The binder covered a surface of a nuclear transport factor 2 family protein from Cytophagales where aromatic and aliphatic side chains, mostly on strands, were flanked by an arginine-rich turn and two largely polar loops.

Target sequence: MKNLYLLIGLLIVLSCNDAEKQSEADFVQQIESVEKSFNDMAAKEGVKAAFLEFVAEDGVINRRGRVFQGKKEIEEYFDSQTLREVQLQWQPEFIDVSESGDMAYTYGQFTFSAKDTTGQSIESAGIFHTVWKRQKTGEWKFVYD

Starting minibinder, 63 residues: MSLEDRLYAKLAERFGDPNLRERLTPAQREQIRQIIERLAAQGMSEEQIYVKLDAYVEILDAH

This is the structural model for those sequences.
Amino acid sequence: MKNLYLLIGLLIVLSCNDAEKQSEADFVQQIESVEKSFNDMAAKEGVKAAFLEFVAEDGVINRRGRVFQGKKEIEEYFDSQTLREVQLQWQPEFIDVSESGDMAYTYGQFTFSAKDTTGQSIESAGIFHTVWKRQKTGEWKFVYD
Amino acid sequence: MSLEDRLYAKLAERFGDPNLRERLTPAQREQIRQIIERLAAQGMSEEQIYVKLDAYVEILDAH
């Protein structure tokens, strides 16, 4: 009886530990995939469409210390932009997923190009920082960018 | 009011941010000063310079 409980407890610990390692690797792969899908949609369908698709219902963007909360404010923000032929590209250089797999954050370099209202090309680069939450559906949406 | 002050006022109104100037970094404010000086020396109007500054601020918000 006592040895059986020890063996069962050890087997449970080993099984849980292996499942946690596999789940962590799976969640990191999910974040790599969602960041790629986000970037690919921005390239194919535009930055506004991509941000509105990938933001959580309660998600925000922060620009120059201004917070735009929810899809309506974020849509209005993008509708106020005047740059054309926007190309935004990024991939995460860092990914960290919470132990429970319910949150993740990423950062990395982005590149940006566009044309101003006179048709002149402009380019920029910087560091993005995005926080993701796993939704009740299992899909990932960003809650902060 | 100086040209720079008027341009910042227009940017603040357009972006809906009365604190826009204070939210910029010192390096970004210096870049804006240099853009204003260069374009004014080229004979650009205040409106033409404003268009370039609007674009500059928008690219800061890229991601």

The binder's third helix and C-terminal tail supplied most of the interface, with its last residue, H63, lying against target F51, L88, W90, F110 and F128. Its first helix and the following loop met target R64 to R66 and S80. Every gain, loss and neutral effect described here, like every structure, was a computational estimate rather than a measurement. Each mutant was made from and compared with the template, meaning the best design up to that point.

## Mutant 1: D61E

D61E was predicted to be neutral. In the binder's tail, glutamate reproduced the aspartate's salt bridge to target R64, hydrogen bond to Y77 and backbone hydrogen bond to R63. There appeared to be room for an extra methylene, but no benefit from it.

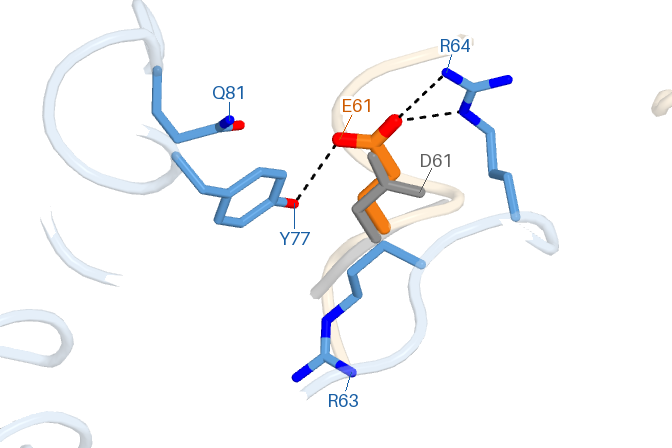
D61E beside target R63, R64 and Y77, with the old side chain gray, the new one orange and target residues blue. Each close-up shows one of several predicted models, with close polar atoms joined by dashes; only those that persist from model to model count as bonds in the text.

## Mutant 2: E58Y

E58Y left predicted binding about the same. The glutamate, on helix 3, had hydrogen-bonded to target T82 and the backbone of T82 and L83. Tyrosine gave up those bonds and rested against target Y77, Q81 and L83, while binder residues 14 to 16 also lost hydrogen bonds. Ring packing and new bonds from binder I59 and D61 may have compensated.

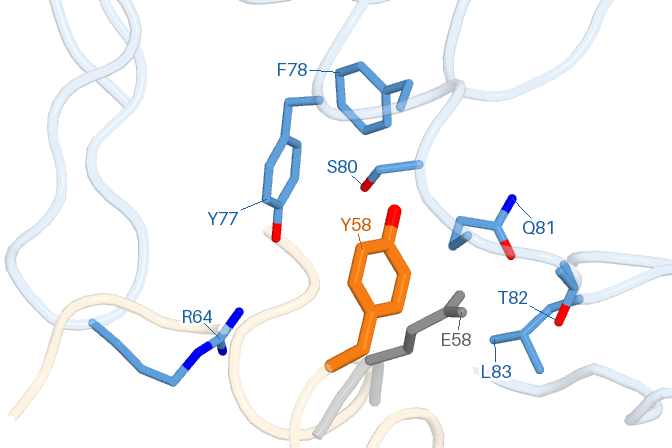
E58Y with target Y77, Q81, T82 and L83.

## Mutant 3: F15T

For F15T, no appreciable change was predicted. This helix 1 position bonded to target R66 through its backbone, which threonine did just as phenylalanine had.

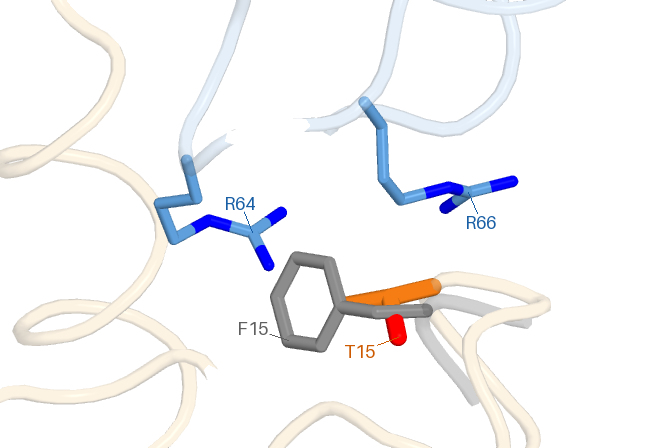
F15T near target R64 and R66.

## Mutant 4: F15Q

The F15Q mutant was expected to bind about as well as the template. The backbone bond to target R66 survived again, suggesting that the aromatic ring contributed little.

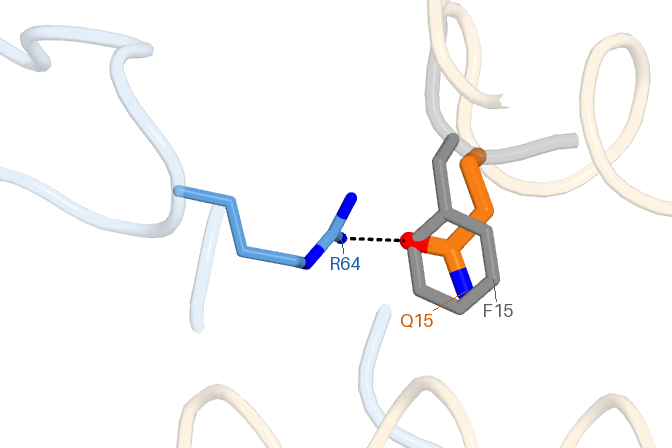
F15Q near target R64.

## Mutant 5: K52E

K52E was predicted to be deleterious. The lysine on helix 3 had formed a salt bridge with target D116 and hydrogen bonds with T118 and Q120. Glutamate lost these and placed a negative charge near D116, probably turning attraction into repulsion.

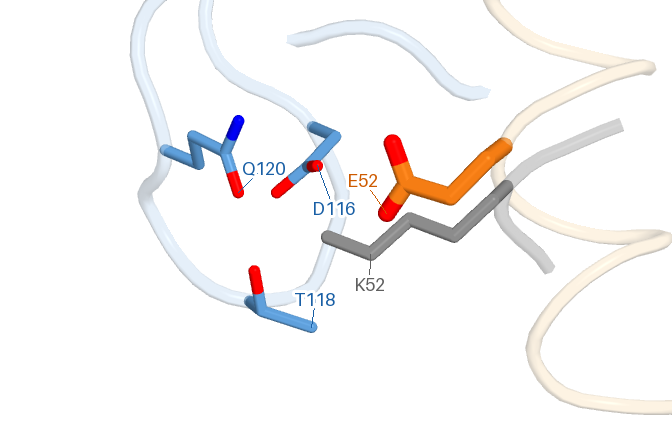
K52E with target D116, T118 and Q120.

## Mutant 6: A62P

A62P gave a large predicted gain and became the template. Like alanine, proline at this tail position sat against target F110 and F112. Around it, new hydrogen bonds joined the backbones of binder V57 and I59 to target R64 and S124, respectively, and binder D61 to the backbone of R64, although binder D17 lost its salt bridge to R64. Proline restricts backbone rotation, so it may have held the tail in a shape suited to these bonds.

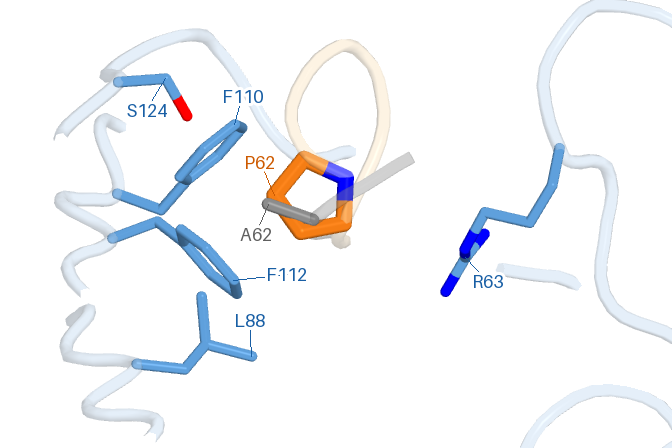
A62P among target R63, F110, F112 and S124.

## Mutant 7: K52Y

The K52Y mutant was expected to be a weaker binder. Tyrosine found no lasting contact to replace the lysine's links to target D116, T118 and Q120. Since both an uncharged and an acidic replacement fared poorly, losing those links seemed costly even without repulsion.

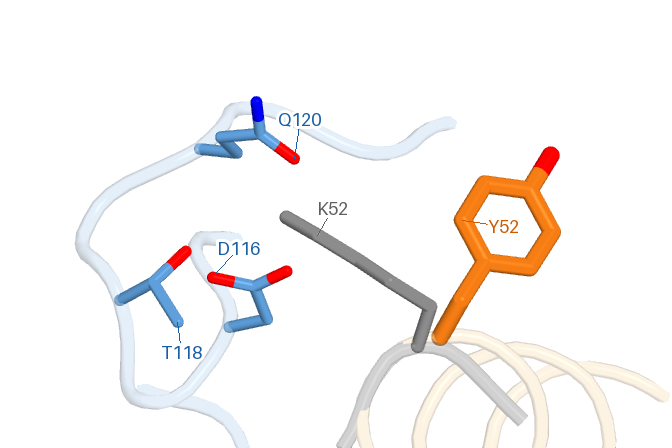
K52Y with target D116, T118 and Q120.

## Mutant 8: I59L

The predicted effect of I59L was neutral. Near the end of helix 3, leucine retained the hydrophobic contacts with target F112 and I122 and the backbone hydrogen bond to S124. It lacked isoleucine's packing against S124, which was apparently dispensable.

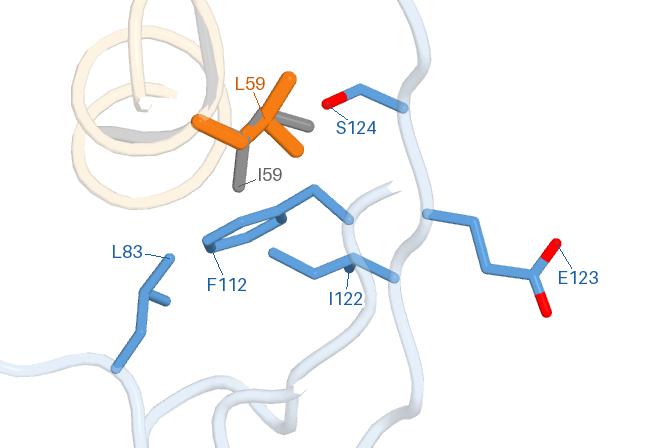
I59L beside target F112, I122 and S124.

## Mutant 9: E58T

E58T brought a large predicted loss. Threonine still touched target L83, but lost the contact with Q81 and the hydrogen bonds to T82 and L83. Although polar, it was probably too short to bond to this loop, and it lacked tyrosine's broad packing surface.

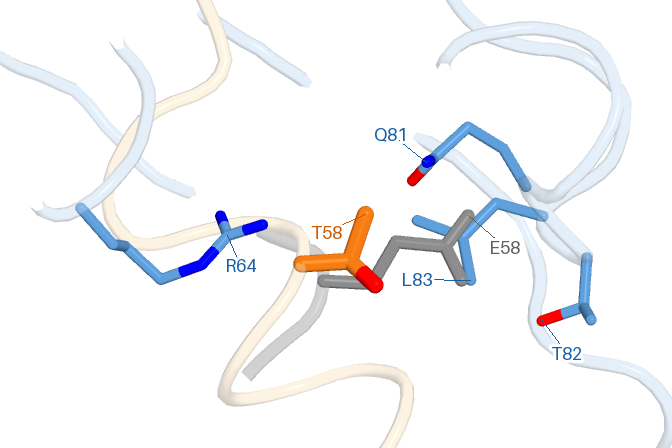
E58T with target Q81, T82 and L83.

## Mutant 10: D61Y

Weaker binding was expected for D61Y. Tyrosine kept the backbone bond to target R63 and lay against R63 and R64, but the aspartate's hydrogen bond to the R64 backbone disappeared. An acid, whether aspartate or glutamate, seemed to suit these arginines better than a bulky neutral ring.

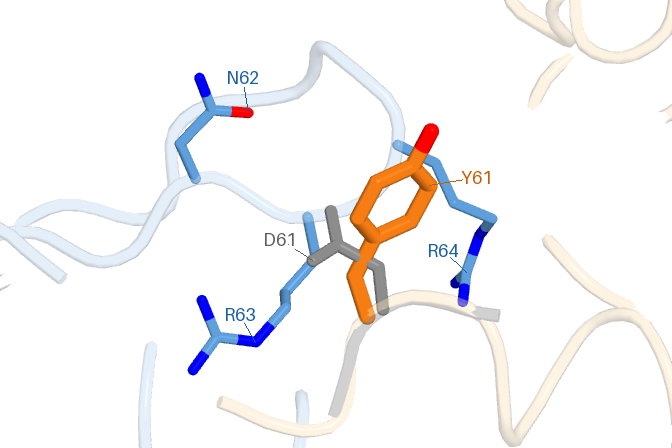
D61Y beside target N62, R63 and R64.

## Mutant 11: E58A

E58A was predicted to be strongly deleterious. Alanine, like threonine, retained only the contact with target L83. No contacts changed elsewhere, which supported the idea that the cost came from letting go of the target's Q81 to L83 loop.

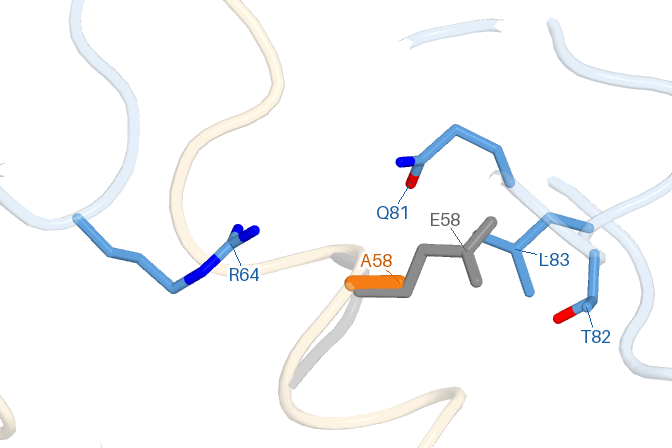
E58A with target Q81, T82 and L83.

## Mutant 12: D54G

D54G produced neither a predicted gain nor a loss. The aspartate on helix 3 had only grazed target T82, and glycine made no persistent contact. Binder R14 and E58 picked up contacts with T82, perhaps offsetting any cost of placing glycine in a helix.

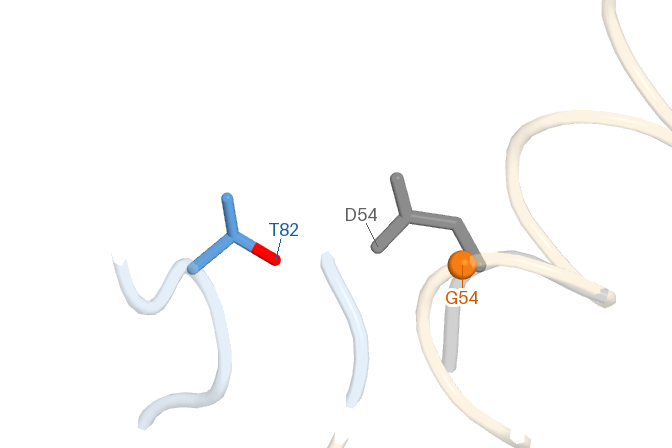
D54G near target T82.

## Mutant 13: E58Q

The E58Q mutant was expected to be a stronger binder, and the substitution joined A62P in the template. Glutamine preserved the hydrogen bonds to target T82 and the backbone of T82 and L83, though it no longer packed against Q81. Binder D54 also gained a hydrogen bond to T82. An amide has glutamate's reach, can donate as well as accept hydrogen bonds, and is easier to remove from water, which may have suited this uncharged stretch of loop.

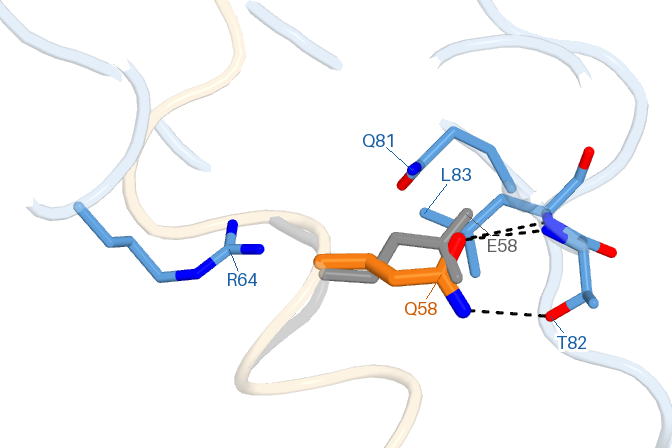
E58Q with target Q81, T82 and L83.

## Mutant 14: S45T

S45T was predicted to have little effect. Neither serine nor threonine engaged the target from this binder loop, so the added methyl group presumably went unfelt at the interface.

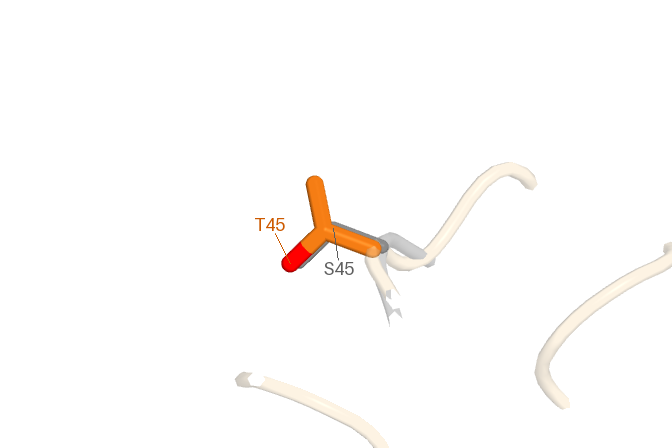
S45T, with no target residue close enough to draw.

## Mutant 15: I59T

With I59T, expected binding stayed about level. Threonine maintained contact with target F112 and I122 and the backbone bond to S124, while losing the packing against S124. Binder D61 gained a salt bridge to target R64 and binder P62 reached target L88, possibly making up for the smaller hydrophobic surface.

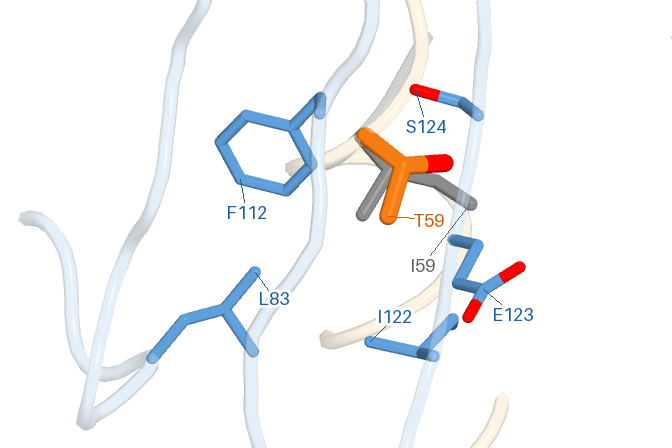
I59T beside target F112, I122 and S124.

## Mutant 16: M44K

The prediction for M44K was neutral. This binder loop position had no sustained contact with the target before or after, consistent with its tolerance of a new charge.

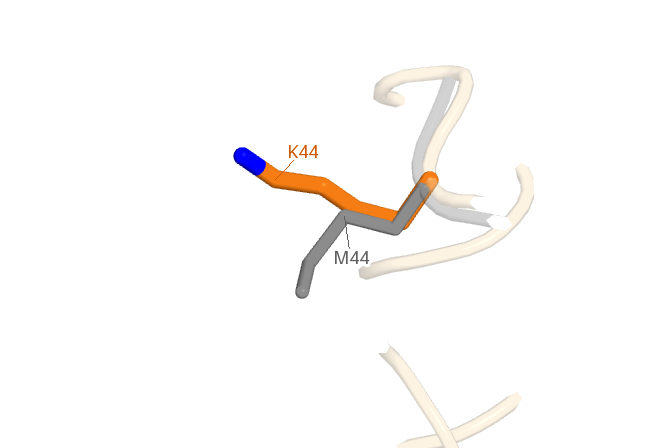
M44K, with no target residue near enough to show.

## Mutant 17: D61I

The D61I mutant was expected to be a much weaker binder. Isoleucine abandoned the hydrogen bonds to target R63 and R64 and met F110 instead. Binder I59 lost its backbone bond to target S124, and binder P62 and H63 lost contact with target F112 and F51, respectively. The branched hydrophobic residue seemed to have displaced the tail, which could explain why it cost more than tyrosine had.

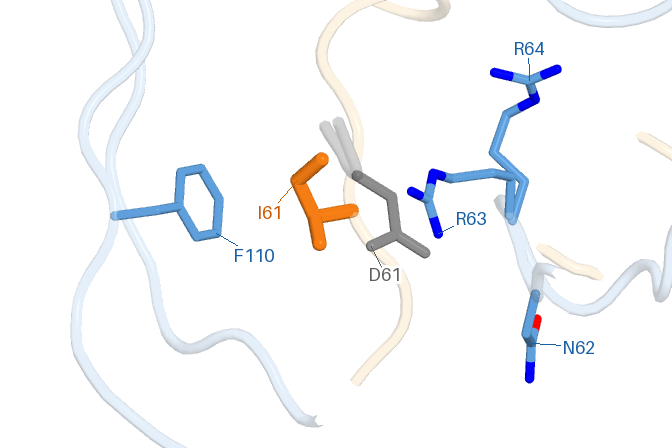
D61I among target R63, R64 and F110.

## Mutant 18: I59F

A large loss was predicted for I59F. Phenylalanine still contacted target F112, I122 and S124, but lost the backbone hydrogen bond to S124 that isoleucine, leucine and threonine had shared. The larger ring may have pushed the binder's backbone away from the target strand.

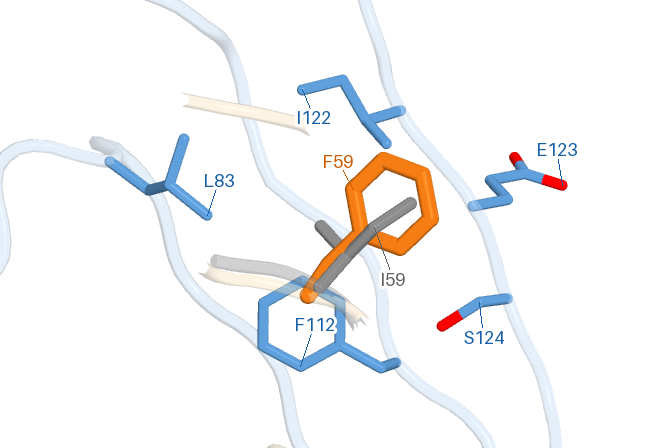
I59F beside target F112, I122 and S124.

## Mutant 19: Y56M

Y56M was predicted to be deleterious. Both side chains merely brushed target I122 from helix 3, so direct contacts did not explain the result. Binder D54 lost its hydrogen bond to target T82, hinting at an indirect effect on how the helix sat.

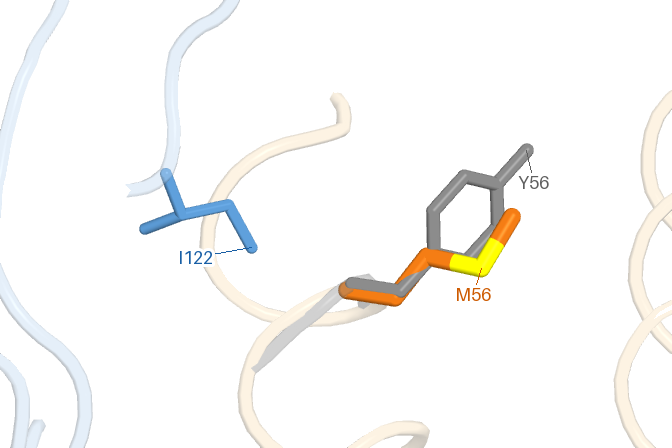
Y56M near target I122.

## Final design

The best design was A62P/E58Q. It was expected to be a much stronger binder than the starting sequence, and its interface was predicted with confidence.

Final sequence: MSLEDRLYAKLAERFGDPNLRERLTPAQREQIRQIIERLAAQGMSEEQIYVKLDAYVQILDPH

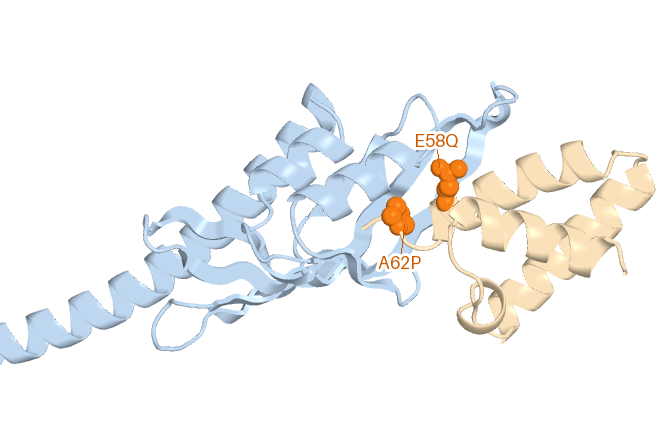
The final complex, with the target pale blue, the binder pale orange and the A62P/E58Q side chains as orange spheres.

## What the predictions favored

The predicted interface rested mainly on binder helix 3 and the tail. Proline was favored at binder position 62, against target F110 and F112, probably for the backbone shape it imposed. Position 58 called for a side chain long enough to engage the target's Q81 to L83 loop, with glutamine best among those tried. The predictions also favored lysine at 52 opposite target D116, an acid at 61 beside target R63 and R64, and a moderately sized residue at 59 (isoleucine, leucine or threonine) that allowed the backbone bond to target S124. Binder H63 occupied the target's aromatic cluster but was never varied.

Binder positions 15, 44, 45 and 54 tolerated the substitutions tried. The predictions argued most strongly against short side chains at 58, phenylalanine at 59 and isoleucine at 61, and also against tyrosine at 61, glutamate or tyrosine at 52, and methionine in place of Y56.